# Nanobody substitutions against a Crenothrix Lcl domain

The target was the Lcl C-terminal domain-containing protein from Crenothrix polyspora.

Target sequence: MCKQTKTAVLTCLMALLLPSITEAAQLCKAASIRATSPTNQYTDHKNGTVTSNRTGLMWKKCSEGQSWSVANGRCSGTAAKYSWQTALNRATAVNSKGGFAGKTDWRLPNIKDLASIVEEQCINPAINLAVFPATPSGWFWSSSPGDNVGAANAWYLDFSTGNDNWDYKILFEGRVRLVRSGL

Starting nanobody, numbered sequentially rather than by an antibody scheme: QVQLVESGGGLVQAGGSLRLSCAASGFTSSIPAMGWYRQAPGKEREFVAAIRIRSGFTYYADSVKGRFTISRDNAKNTVYLQMNSLKPEDTAVYYCAVSETIIVRSEEFYDYWGQGTQVTVSS

Backbone model:
């Protein structure tokens, strides 16, 4: 939009709204698909972690690269991307620096662990955002190596849809959510 | 208790079509995913197609994309594999499988398997 004032230099306040990639809003089909990861399935510890009452797994609520705010109950910042090797090392880095929420046994989830937190009712992202706030829609690495096409691949879960896949460990970057077994 | 029953196999000429069915029974909760694998003589069993039952997302092996269609009838706990433009290399025993997770792209994640149905495509 341009504003023009009398006798003054034309000030064009054209917000060059660069076409933001309009972040596709999460879409959930609650009327037709029963929730598979409902909030009541989790115990929220109010310290940036939740435990799934179905699996017994304890999860960090924020993706790695984000920060948990106790005061605001939310995840802030941008989820970082990792090669598969650095994704595996991320848990060690957290544990060796005093851990998180009083725990020092965090790990990269295997593909079954990741699948267990998919909310099939939703896409973009396919996750319960009340439990896992600010989760980006995209790839999350698992610790599961891919055996089909040689040792160069690893499994990931695409939280845009909840679909599993595999890809080359060194060519692609994915996000990380840490988990522990809670025993 | 848990059963997977395949049907619809048979002999067909190249270029023809067949529709396989797999009826699942004995499950106490909704099935997360179902798929089709096939095994030709002397070969390893290979992925053909899968469907996530709740969402309807489908997956296909590259060798069958555009020719095969997987679909579901959730009221009957049944999936179908419509196989069009069949080729002699599609000849195999076709197995239905159920995964108790939504992971579909590797056979190690399927927990229950049917007995198989023979598909034979002649020249």
């Amino acid at each position: 939009m341009c504003k023009q004032t009398k006798t003054a230099v034309l000030t064009c306040l054209m917000a060059l709204l660069l076409p933001s990639i309009t972040e596709a809003a999460q879409l959930c089909k609650a009327a037709s698909i029963r929730a598979t990861s409902p909030t009541n399935q989790y115990t929220d510890h109010k310290n940036g972690t939740v435990t799934s009452n179905r699996t017994g797994l304890m999860w960090k609520k924020c993706s790695e690269g984000q920060s948990w705010s106790v005061a605001n109950g939310r995840c802030s910042g941008t989820a970082a991307k990792y090669s598969w090797q650095t994704a595996l090392n991320r848990a060690t880095a957290v544990n060796s620096k005093g851990g998180f929420a009083g725990k020092t046994d965090w790990r990269l989830p295997n593909i079954k662990d990741l699948a267990s937190i998919v909310e099939e009712q939703c896409i973009n992202p396919a996750i319960n955002l009340a439990v896992f706030p600010a989760t980006p829609s995209g790839w999350f690495w698992s610790s599961s190596p891919g055996d089909n096409v040689g040792a160069a691949n690893a499994w990931y879960l695409d939280f845009s849809t909840g679909n599993d896949n595999w890809d080359y460990k060194i060519l692609f970057e994915g996000r990380v959510r840490l988990v522990r077994s809670g025993l | 208790q848990v059963q997977l029953v395949e049907s619809g196999g048979g002999l067909v000429q190249a270029g023809g079509s067949l529709r396989l069915s797999c009826a699942a029974s004995g499950f106490t909760s909704s099935i997360p995913a179902m798929g089709w694998y096939r095994q030709a003589p002397g070969k390893e069993r290979e992925f053909v197609a899968a469907i996530r039952i709740r969402s309807g997302f489908t997956y296909y092996a590259d060798s069958v994309k555009g020719r095969f269609t997987i679909s579901r009838d959730n009221a009957k706990n049944t999936v179908y594999l419509q196989m069009n433009s069949l080729k002699p290399e599609d000849t195999a025993v076709y197995y239905c499988a159920v995964s108790e997770t939504i992971i579909v792209r590797s056979e190690e994640f399927y927990d229950y398997w049917g007995q198989g149905t023979q598909v034979t495509v002649s020249s």

All structures and binding outcomes here are computed predictions, untested by experiment.

## The CDR2 and CDR3 contacts

The first variant was F57S/I103L. In the nanobody's CDR2, F57 lay against target I123 and T161, while I103 in CDR3 touched target I111, K112, A115 and D164. The variant was predicted to bind about as tightly as the starting design, which remained the incumbent. L103 kept the same neighbours, S57 made no lasting contact, and binder R52 traded its salt bridge with target E120 for one with D164. The substitutions may have been individually neutral or may have cancelled out.

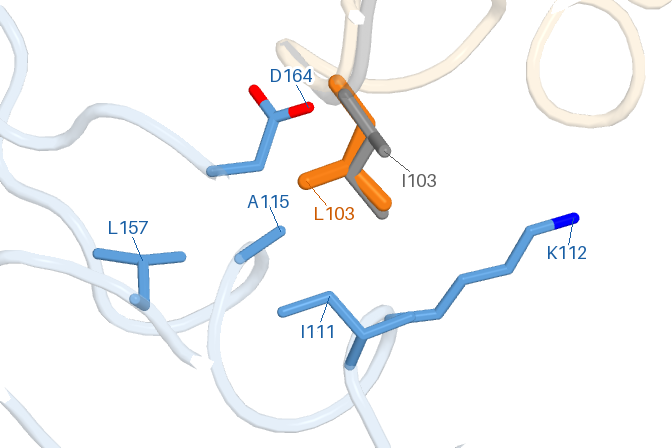
I103L beside target I111, K112, A115 and D164, with the old side chain gray, the new one orange and target residues blue. Each close-up shows one of several predicted models, with close polar atoms joined by dashes; a bond that most other predictions lack is treated as absent in the text.

Next came R52M/Y59L, both in CDR2. R52 formed a salt bridge with target E120 and hydrogen bonds to N163 and the T161 backbone; Y59 leaned on N163 and hydrogen-bonded to it. Predicted binding was much weaker. M52 only grazed N163, although L59 still rested against it. Methionine cannot reproduce arginine's charged, polar network, a plausible cause that this pair did not isolate.

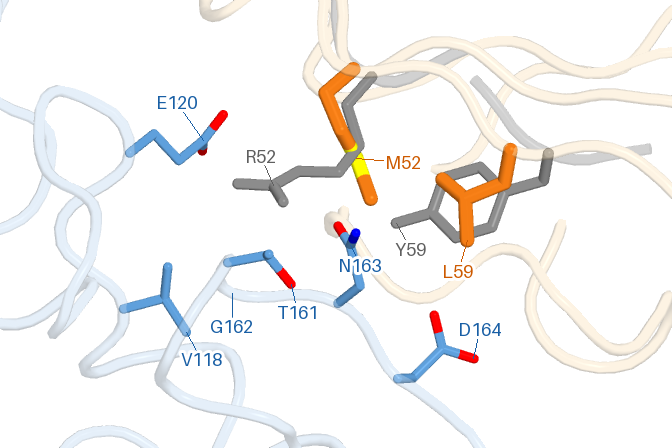
R52M/Y59L near target E120, T161 and N163.

F57I/I102V altered the binder's contact with target I123 and T161 together with CDR3's I102, which lay against target V118 and E120. This variant was predicted to bind far more weakly, and it could not be placed reliably on the target. Both side chains shrank, so lost nonpolar contact may have contributed.

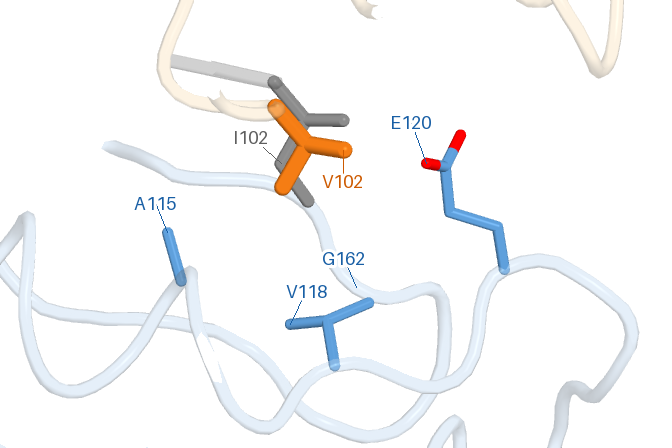
I102V near target V118 and E120.

## The region around target E120

R52F/R54Q replaced the CDR2 arginines that formed salt bridges with target E120. R52 also bonded to T161 and N163, and R54 touched T36. The pair was predicted to bind much more weakly, with no dependable binding geometry. Removing positive charge beside the glutamate was a likely reason, although phenylalanine's shape could also have mattered.

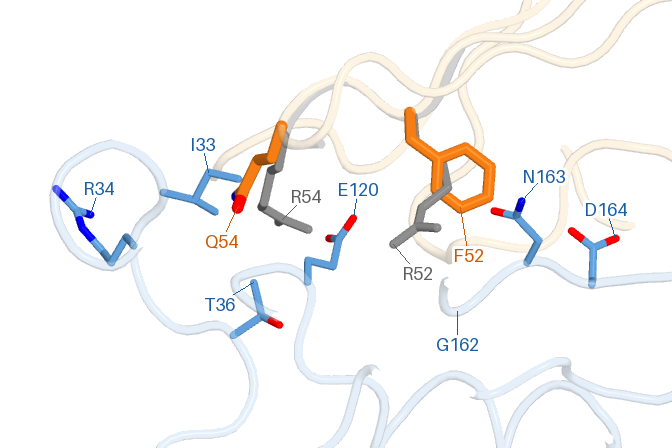
R52F/R54Q laid onto the earlier design's pose, near target T36, E120 and N163.

R54E alone reversed the charge of the binder residue that met target T36 and E120. It was predicted to bind more weakly. E54 stayed against T36 and found a salt bridge with target R34, while binder S55 hydrogen-bonded to E120. However, R52 switched from E120 to D164, and F57 lost I123. The new ion pair apparently could not make up for leaving E120 without its arginines.

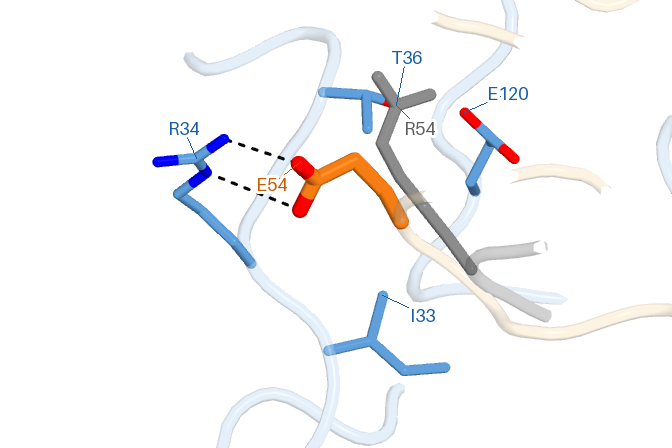
R54E among target R34, T36 and E120.

R52H/Y59Q put different polar groups in place of R52's links to target E120, T161 and N163, and Y59's link to N163. The prediction was for far weaker binding, and no trustworthy complex emerged. Histidine is shorter than arginine and mostly uncharged, so polarity alone may have been insufficient; the effect of Q59 could not be separated.

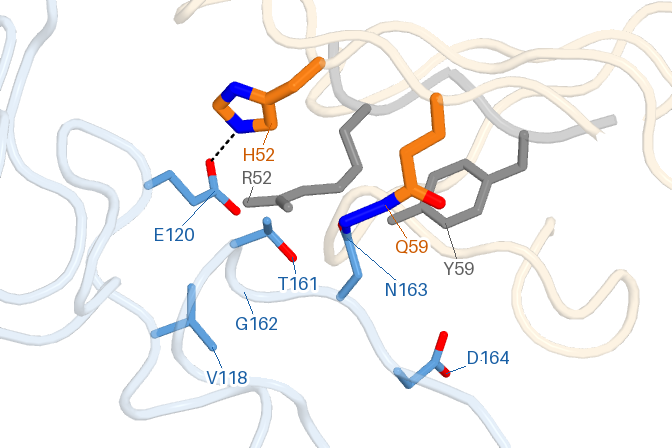
R52H/Y59Q near target E120, T161 and N163.

## CDR3 along the target's helix and strands

I102P changed only the binder residue lying against target V118 and E120. It was predicted to bind much more weakly. The model gave no reliable pose to inspect, but proline restricts the backbone and offers less reach than isoleucine. It may have distorted the neighbouring stretch, where binder V104 and R105 made backbone hydrogen bonds to target D164.

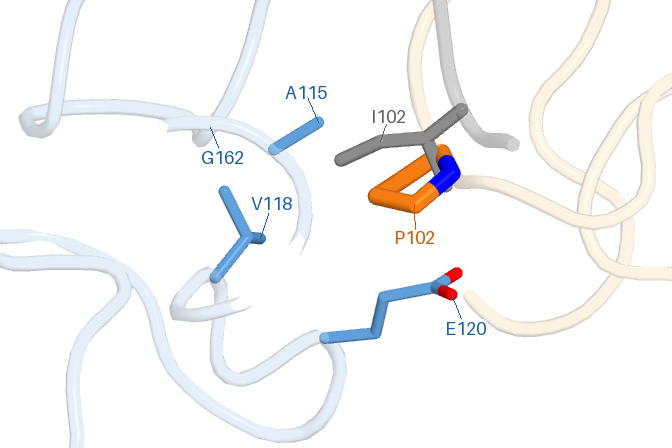
I102P near target V118 and E120.

I103L was then tried alone, at the position touching target D164 and the helical residues I111, K112 and A115. This variant was predicted to bind more tightly and became the incumbent. L103 had the same partners, while binder F109 shifted from target K112 to W155. That shift had also appeared in R52M/Y59L, so it was no guarantee of improvement. Leucine branches farther from the backbone and perhaps fitted the site better. In hindsight, F57S had probably offset this benefit in the first variant.

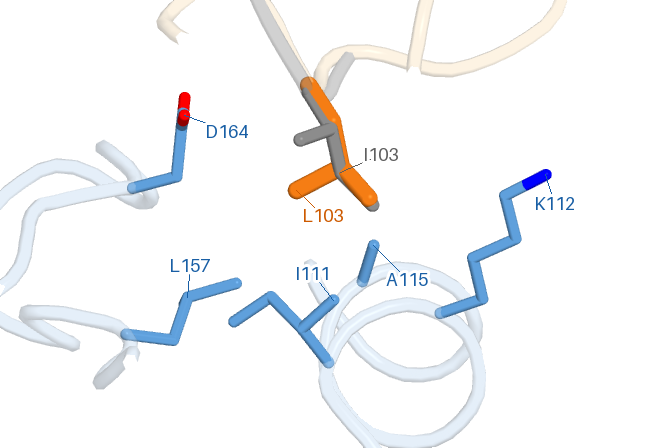
I103L among target I111, K112, A115 and D164.

F109L replaced the CDR3 ring that now touched target I111 and W155. Binding was predicted to be weaker than the incumbent's. L109 lost those partners and met K112 instead, and binder R105 exchanged its close packing with target N165 for a hydrogen bond. Phenylalanine probably spanned the nonpolar surface between helix and strand better than leucine could.

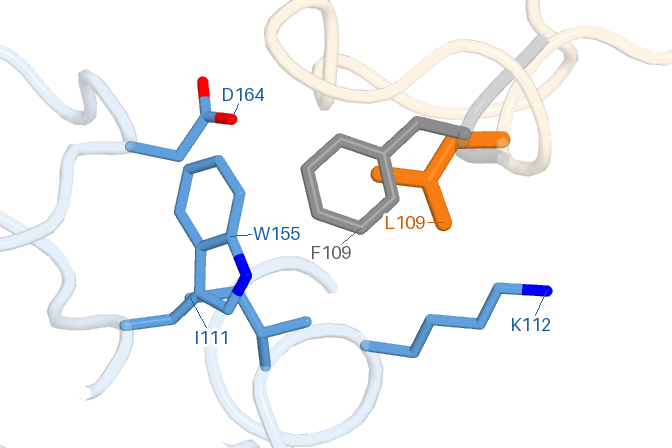
F109L near target I111, K112 and W155.

## CDR2 beside target N163

R52L/F57Y changed the arginine bonded to target E120, T161 and N163, and the ring against I123 and T161. The variant was predicted to bind far more weakly. L52 merely brushed N163, and Y57 moved onto N163 from the old ring's site. Binder V104 and R105 also lost their backbone hydrogen bonds to target D164, suggesting that CDR2 helped hold CDR3 in place.

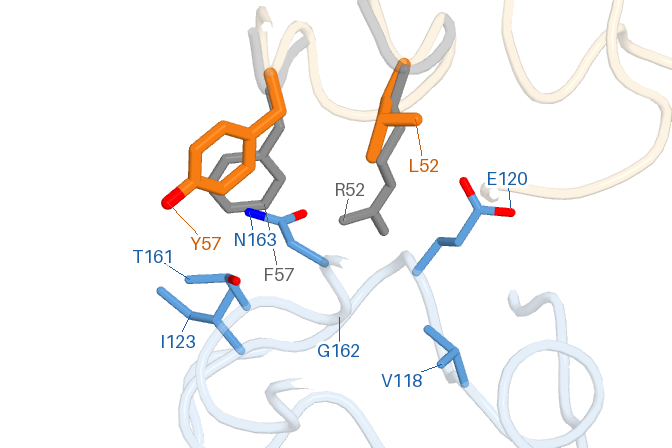
R52L/F57Y near target E120, I123, T161 and N163.

S29F/Y59F combined a change in CDR1, where S29 had no persistent target contact, with one at the tyrosine that touched and hydrogen-bonded to target N163. It was predicted to bind more tightly and became the incumbent, carrying L103 forward. F59 kept the contact with N163 without the hydrogen bond, and F29 made no lasting contact. The hydroxyl therefore seemed dispensable, but the contacts did not explain the gain or show which substitution caused it.

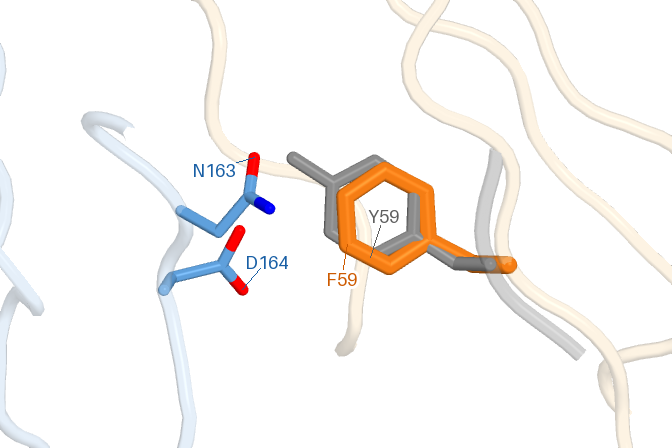
Y59F beside target N163 and D164.

## The aromatic contacts and binder position 103

F57I/F109L exchanged aromatic for aliphatic side chains where F57 met target I123 and T161 and F109 met I111 and W155. Much weaker binding was predicted. I57 had no stable partner, L109 scarcely reached K112, and binder R52 left target E120 for D164. Losing the rings' broad surfaces probably loosened the interface, consistent with F109L alone.

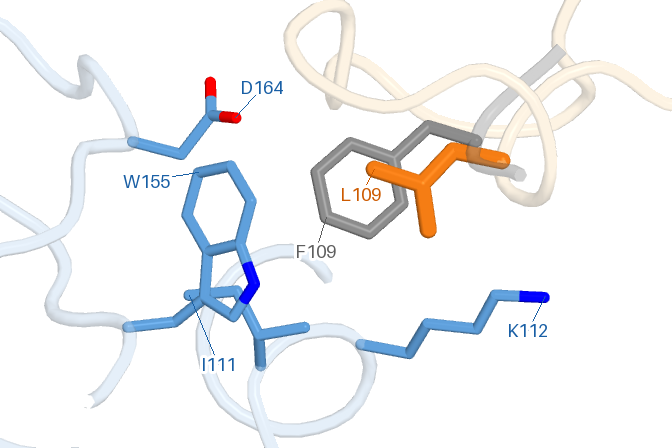
F109L near target I111, K112 and W155.

L103I/F109W restored isoleucine against target I111, K112, A115 and D164, and enlarged the ring touching I111 and W155. The combination was predicted to bind far more weakly. I103 retained its neighbours, whereas W109 touched I111 and K112 but not W155. Undoing the leucine substitution probably cost something, so tryptophan's own effect remained uncertain.

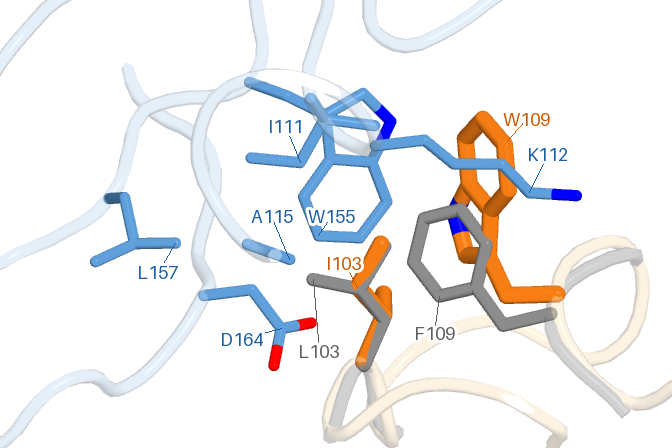
L103I/F109W among target I111, K112, A115 and W155.

F59Y/L103I reverted the binder residue against target N163 and the one against I111, K112, A115 and D164, leaving F29 as the only difference from the start. Predicted binding was again much weaker than the incumbent's. Y59 regained its hydrogen bond and I103 kept the same partners, so the contacts gave no clear explanation. F29 alone apparently could not sustain the accumulated gains.

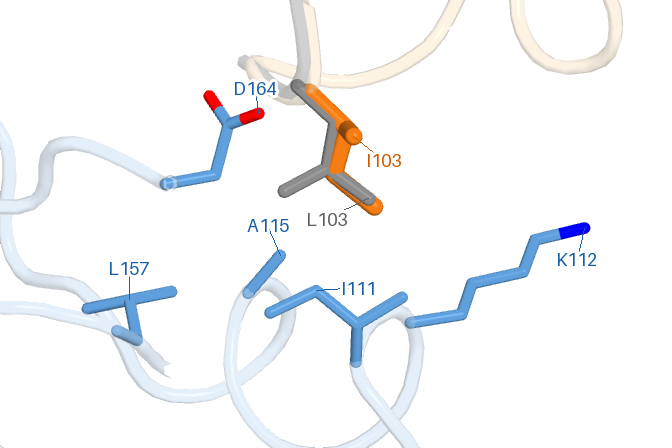
L103I among target I111, K112, A115 and D164.

R54K/L103G shortened the positive side chain at target T36 and E120 and removed the side chain touching I111, K112, A115 and D164. It was predicted to bind far more weakly, without a credible pose. Glycine would leave the helix contact unfilled and make CDR3 more flexible, a likely cost that prevented any separate judgement of lysine.

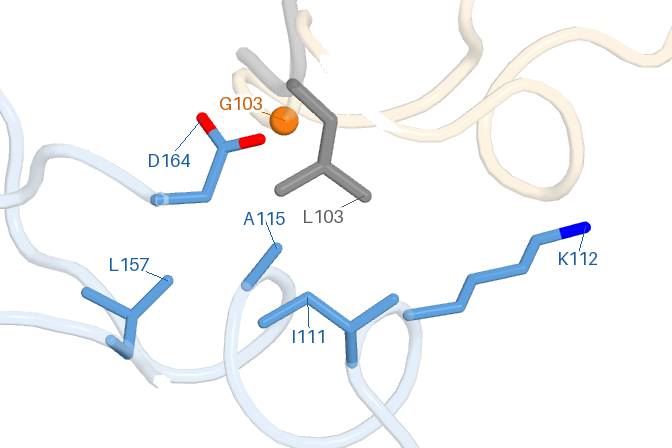
L103G near target I111, K112, A115 and D164.

## What the predictions favor

The best design carried S29F/Y59F/I103L. It was predicted to bind much more tightly than the start, with a confidently modelled interface.

Final sequence: QVQLVESGGGLVQAGGSLRLSCAASGFTFSIPAMGWYRQAPGKEREFVAAIRIRSGFTFYADSVKGRFTISRDNAKNTVYLQMNSLKPEDTAVYYCAVSETILVRSEEFYDYWGQGTQVTVSS

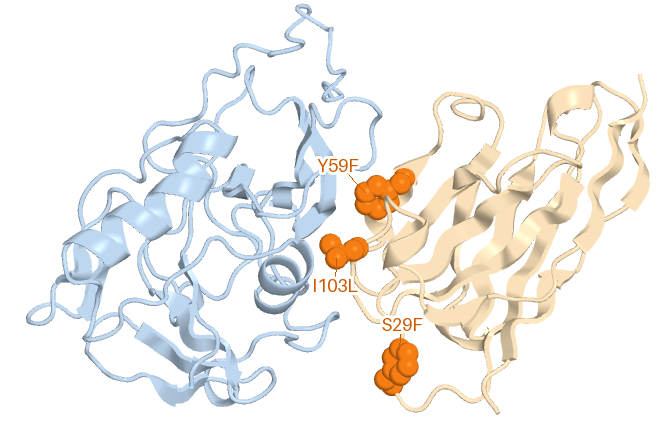
The whole final complex, with the target pale blue, the binder pale orange and side chains that differ from the start as orange spheres.

In CDR2, the predictions favored arginines at 52 and 54 facing target E120, with R52 also bonding to N163 and the backbone of T161 and G162. They favored F57 against target I123 and T161. F59 sufficed against N163, although its benefit was never separated from that of F29.

In CDR3, they favored I102 against target V118 and E120, leucine over isoleucine at 103 against the helix, and F109 between I111 and W155. Binder V104 and R105 supplied backbone hydrogen bonds to target D164, and R105 and S106 lay against W155, although these positions were never varied.

The predictions argued against charge reversal at 54, proline at 102 and leucine at 109. Replacing R52, shrinking F57 and stripping the side chain from 103 also looked unfavorable, but were tested only alongside other substitutions. Overall, the modelled target preferred positive charge at E120 and closely fitted nonpolar side chains along its helix and W155.